# Designing a minibinder against thioredoxin

The target is thioredoxin from Lactobacillaceae.

Target sequence: MAVTINQDNLTDVTQSGLTIVDFWAPWCGPCKMMEPALESLEKTYGDQIQFAKMNVDNNQAVAESFKIMSIPALVLFKDGKAIEKVTGYYPEAKLAKYLEKKISENEPK

Starting binder sequence: PPEYIRRVEEILERGEPREKMAREIQEVLLDAFRKDPGAFTERSLRRLARVLRKFLDEEKGPPSRGEGLRPRPAEQVRSLLEDLAEEERAARQ

All structures and binding effects described here are computational predictions, not experimental measurements.

## Binder helices 2 and 4 and the loop

Trial 1 makes the changes F33W, in binder helix 2, and E87V, in helix 4. The starting design has no reliable pose, so the old residues' contacts are unknown. Binding is predicted to improve greatly. Binder W33 now rests on target M33, and V87 on target Y89. Both suit a nonpolar surface, though their contributions cannot be separated. This variant becomes the parent, the best design so far, on which further changes are made.

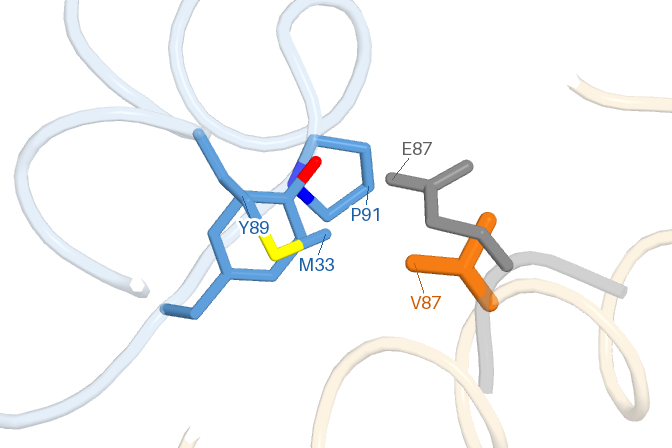
E87V near target M33, Y89 and P91, with the old side chain gray, the new one orange and target residues blue. The close-ups each come from a single predicted structure, whose polar contacts are dashed; the text counts only contacts that most of the models share.

Trial 2, R34W/E67H, alters binder R34 in helix 2, which grazes target K32 and P36, and loop residue E67, which grazes target Q60. With this pair, the predicted association seems to deteriorate. W34 lies more fully against K32 and P36, while H67 still only brushes Q60. These contacts do not explain the loss.

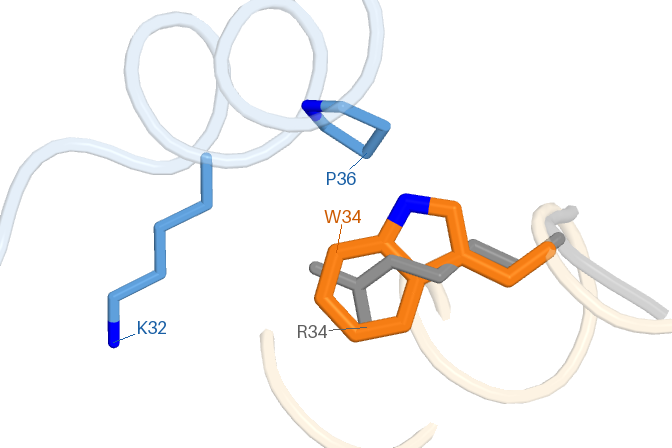
R34W beside target K32 and P36.

Trial 3 introduces Q76R in helix 4, where the glutamine lies against target W27. For this variant, predicted binding probably deteriorates sharply. The binder can no longer be placed reliably, perhaps because the longer, charged arginine fits poorly beside the indole ring.

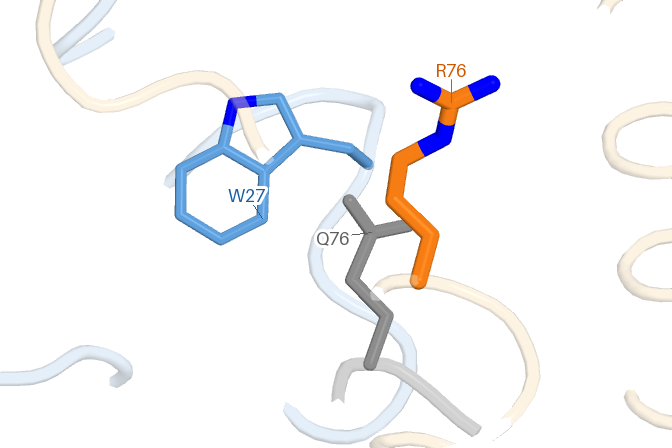
Q76R beside target W27.

Trial 4, Q76R/V87D, replaces two helix 4 residues that touch target W27 and Y89, respectively. Binding is predicted to fall far below the parent's, and no dependable pose emerges. Aspartate should suit an aromatic surface poorly, but Q76R alone already causes a large loss, so the effect of V87D is unresolved.

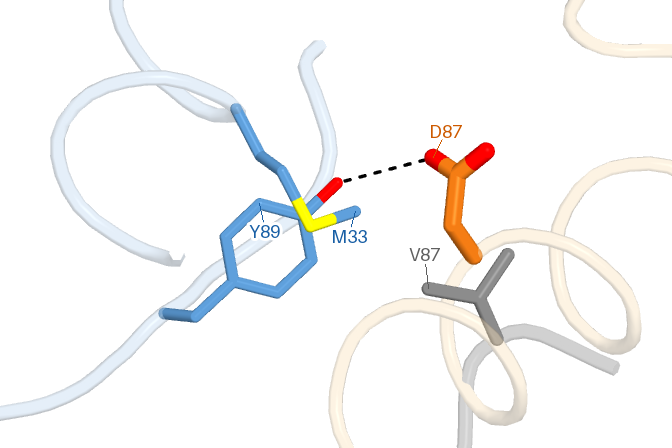
V87D near target M33 and Y89.

Trial 5 makes the single change V87P at the binder's contact with target Y89. With proline, the modelled association seems to deteriorate greatly, leaving the pose uncertain. Proline lacks the backbone amide hydrogen used in helical hydrogen bonds and may distort helix 4.

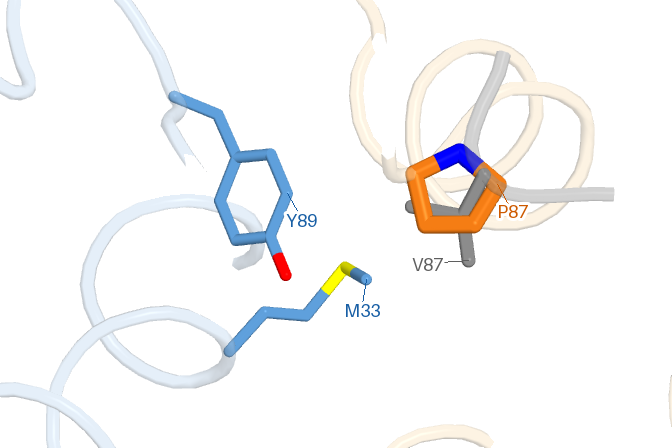
V87P near target M33 and Y89.

Trial 6, V87K, replaces the same valine against target Y89. For this variant, computed binding probably weakens severely, again without a reliable pose. A long, charged side chain seems a poor substitute for a compact, nonpolar one here.

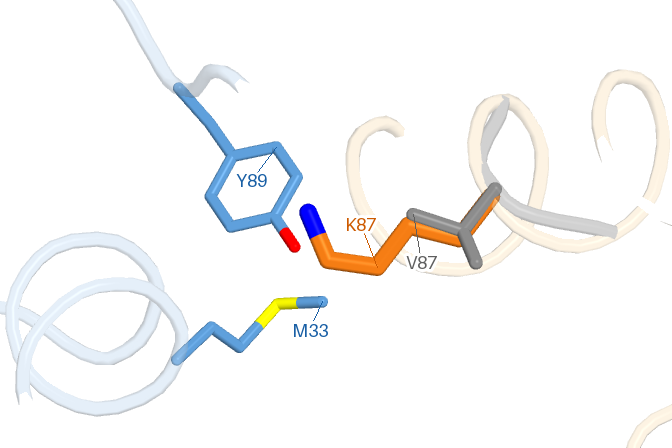
V87K laid onto the parent's pose, near target M33 and Y89.

Trial 7 makes E67L in the binder loop, where glutamate only skims target Q60. Binding is predicted to deteriorate versus the parent. Leucine makes the same marginal contact, so it may leave a hydrophobic group exposed with little packing in return.

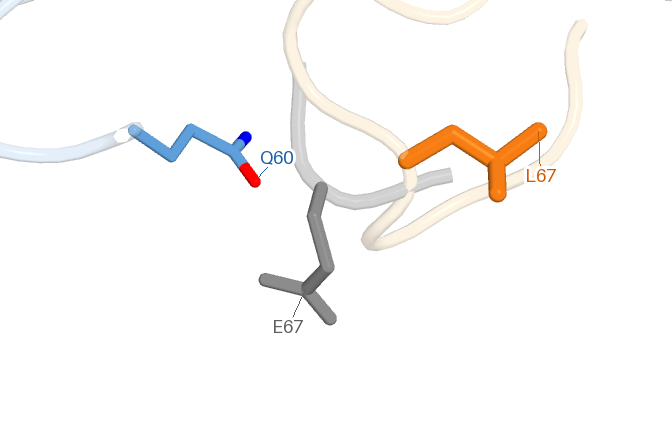
E67L beside target Q60.

## The surface around target W27, P30 and M33

Trial 8, still built on F33W/E87V, introduces D83A in helix 4. The aspartate sits against target P30, M33 and Y89. With D83A, the predicted association seems to improve greatly. Alanine keeps all three neighbours, and binder E86 gains a salt bridge to target K94, although binder L30 loses contact with target M33. The likely benefit is that a carboxylate no longer has to shed water to enter a largely nonpolar patch. D83A is carried forward.

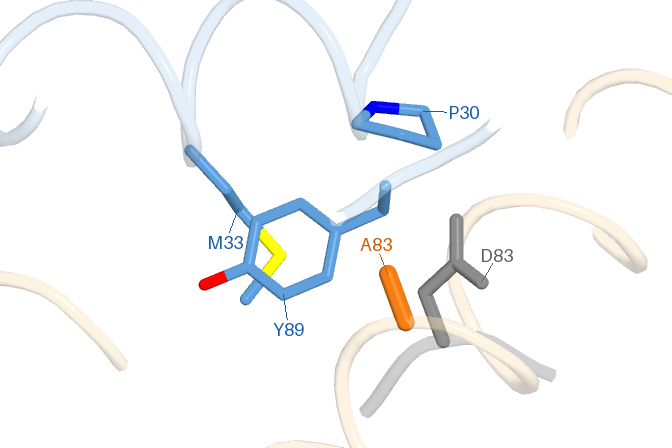
D83A among target P30, M33 and Y89.

Trial 9, Q76H, replaces the helix 4 glutamine that rests on target W27. For this variant, predicted binding probably deteriorates greatly. H76 keeps the contact and adds a hydrogen bond to the W27 backbone, while binder E86 and A90 reach target P91. However, binder Q26 loses its own hydrogen bond to that backbone, and binder L80 leaves target P30. The binder may shift in a way that costs more than the new contacts repay.

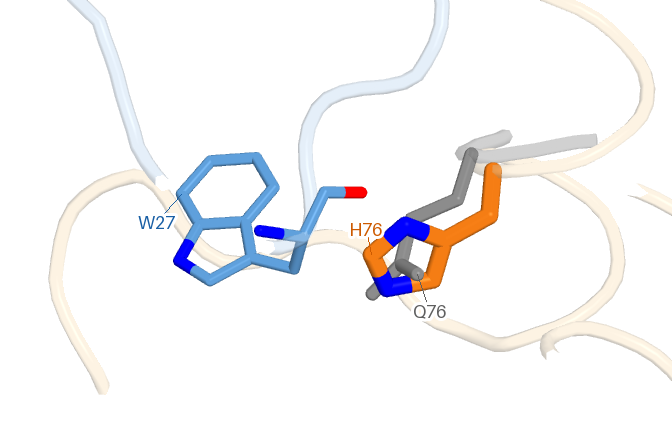
Q76H beside target W27.

Trial 10 makes L80V in helix 4, where leucine touches target G29, P30 and M33. Binding is predicted to improve over the parent. Valine keeps G29 and P30 but gives up M33, which binder L30 now touches again. The shorter side chain may leave room for helix 2 to settle against the target. L80V joins the parent.

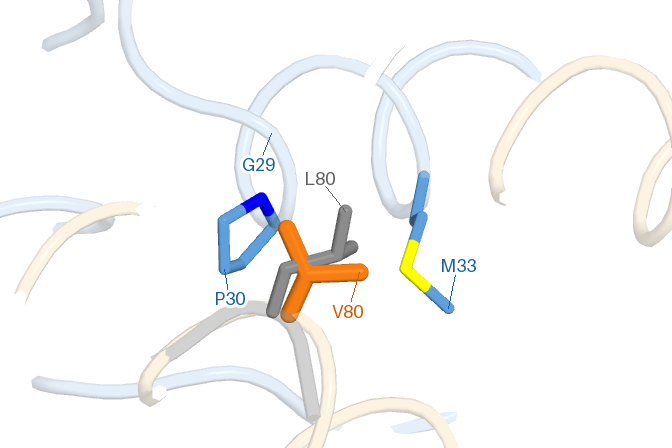
L80V near target G29, P30 and M33.

Trial 11, S79Q, alters the adjacent binder serine, which contacts target P30. With glutamine, the modelled association seems to hold. The P30 contact remains, and the extra length apparently adds nothing useful. The parent keeps S79.

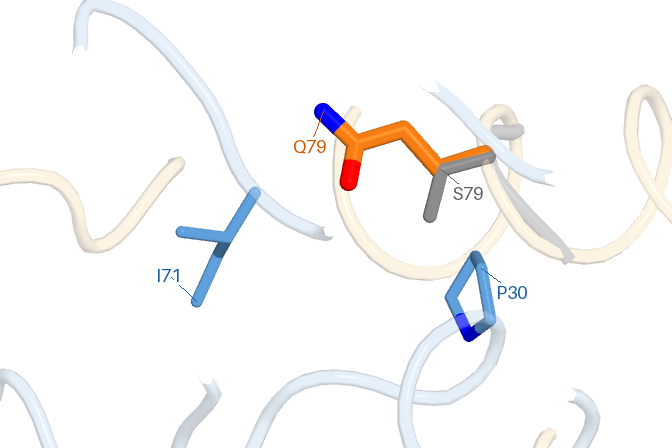
S79Q near target P30 and I71.

Trial 12 makes L30V/V80L. Binder L30, in helix 2, touches target G29, K32 and M33, while V80 touches target G29 and P30. For this variant, computed binding probably deteriorates. V30 reaches only G29, L80 regains M33, and binder S79 loses P30. Binder R34 gains a hydrogen bond to the backbone of target K32 and a salt bridge with target E35, apparently without compensating. Because V80L undoes the gain of trial 10, the loss cannot be assigned to L30V.

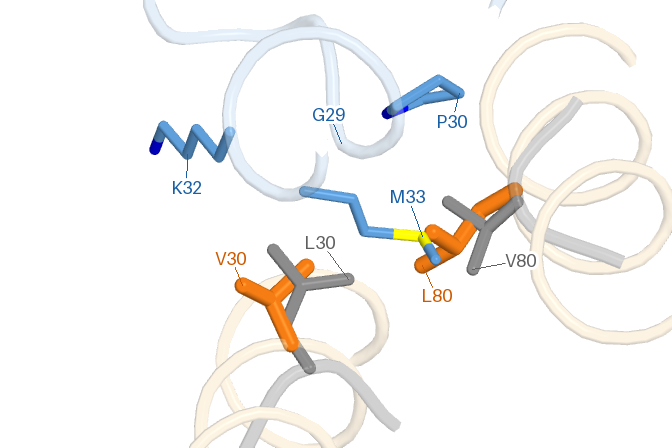
L30V/V80L near target G29, P30, K32 and M33.

## Loop contacts and the helical faces

Trial 13 makes E67S/A83G. In this parent, loop residue E67 has no persistent target contact, and A83 meets target P30, M33 and Y89. Binding is predicted to deteriorate greatly. S67 brushes target Q60, while G83 loses P30 and scarcely reaches the other two. Glycine removes a packing methyl group and tends to destabilize helices, a plausible cause, although E67S may contribute.

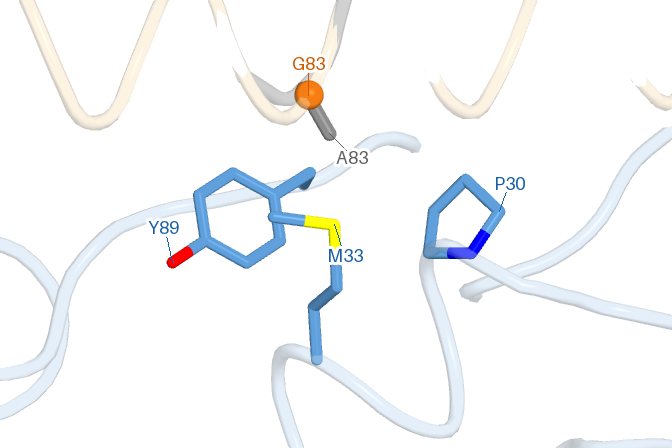
A83G near target P30, M33 and Y89.

Trial 14 introduces L69Y in the binder loop, where leucine nestles among target W27, V56, I68, M69 and S70. With tyrosine, the predicted association seems to weaken. Y69 lies instead against target Q60, A63 and E64, suggesting that the larger, hydroxyl-bearing ring does not fit the leucine's site.

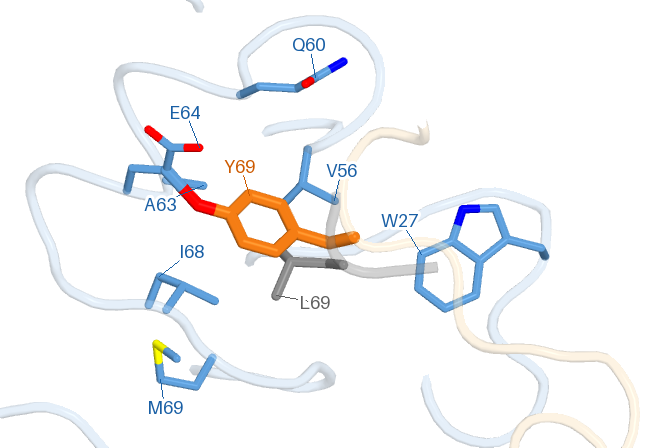
L69Y with target W27, V56, Q60, A63, E64, I68 and M69.

Trial 15, S79T, adds a methyl group to the helix 4 serine beside target P30. For this variant, predicted binding probably persists about unchanged. Threonine keeps the contact, as glutamine does, which suggests a tolerant position. The parent retains serine.

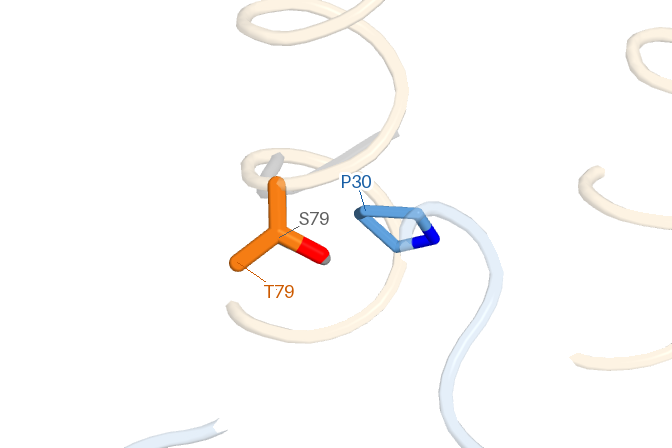
S79T beside target P30.

Trial 16 makes L30Y/W33L in helix 2. Binder L30 contacts target G29, K32 and M33, and binder W33 also leans on M33. Binding is predicted to deteriorate severely, and no trustworthy pose remains. Tyrosine may crowd the interface, or leucine may cover the methionine less well than tryptophan; this pair cannot distinguish the two explanations.

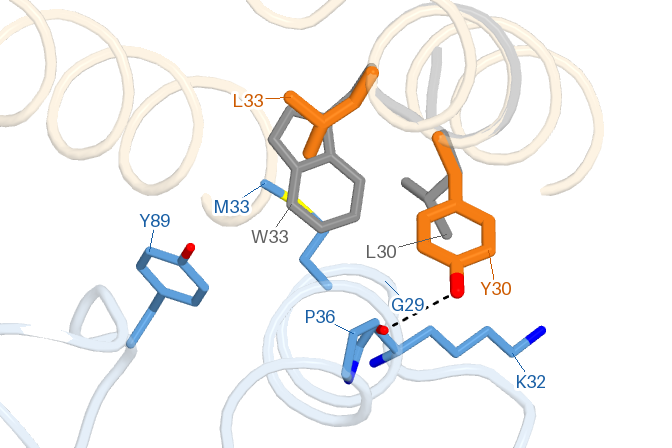
L30Y/W33L near target G29, K32, M33, P36 and Y89.

## The whole interface

The best design is that of trial 10, carrying F33W/L80V/D83A/E87V. It has a confidently modelled interface and is predicted to bind far better than the start.

Final binder sequence: PPEYIRRVEEILERGEPREKMAREIQEVLLDAWRKDPGAFTERSLRRLARVLRKFLDEEKGPPSRGEGLRPRPAEQVRSVLEALAEVERAARQ

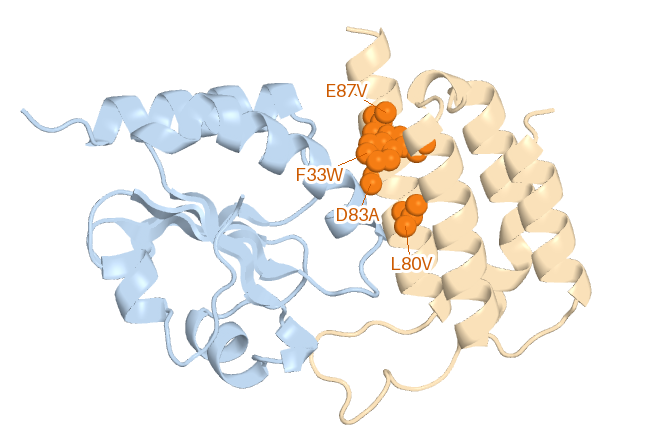
The final complex, with the target pale blue, the binder pale orange and side chains that differ from the start as orange spheres.

The predictions favor a nonpolar binder face over target G29, P30, M33 and Y89. On helix 4, this means compact side chains: valine rather than leucine at 80, alanine rather than aspartate at 83, and valine at 87. Binder L84 also meets target M33, as do L30 and W33 from helix 2, where the leucine and tryptophan pairing is favored, although neither position is changed alone.

In the binder loop, position 69 favors leucine over tyrosine for the site lined by target W27, V56 and I68 to S70, while binder R70 and P71 also cover W27. Polar contacts complete the interface: binder Q26 hydrogen-bonds to the backbone of target G29 in the final model, and binder E86 pairs with target K94. Binder position 79 accepts serine, threonine or glutamine. Position 76 favors glutamine over arginine or histidine, even though it is not among the final design's main contacts.

The predictions argue against charge at binder positions 83 and 87, proline and probably glycine on this face of helix 4, and leucine at the peripheral position 67. They also give no reason to prefer a variant merely because it adds a hydrogen bond or salt bridge, especially when packing around target P30 is lost.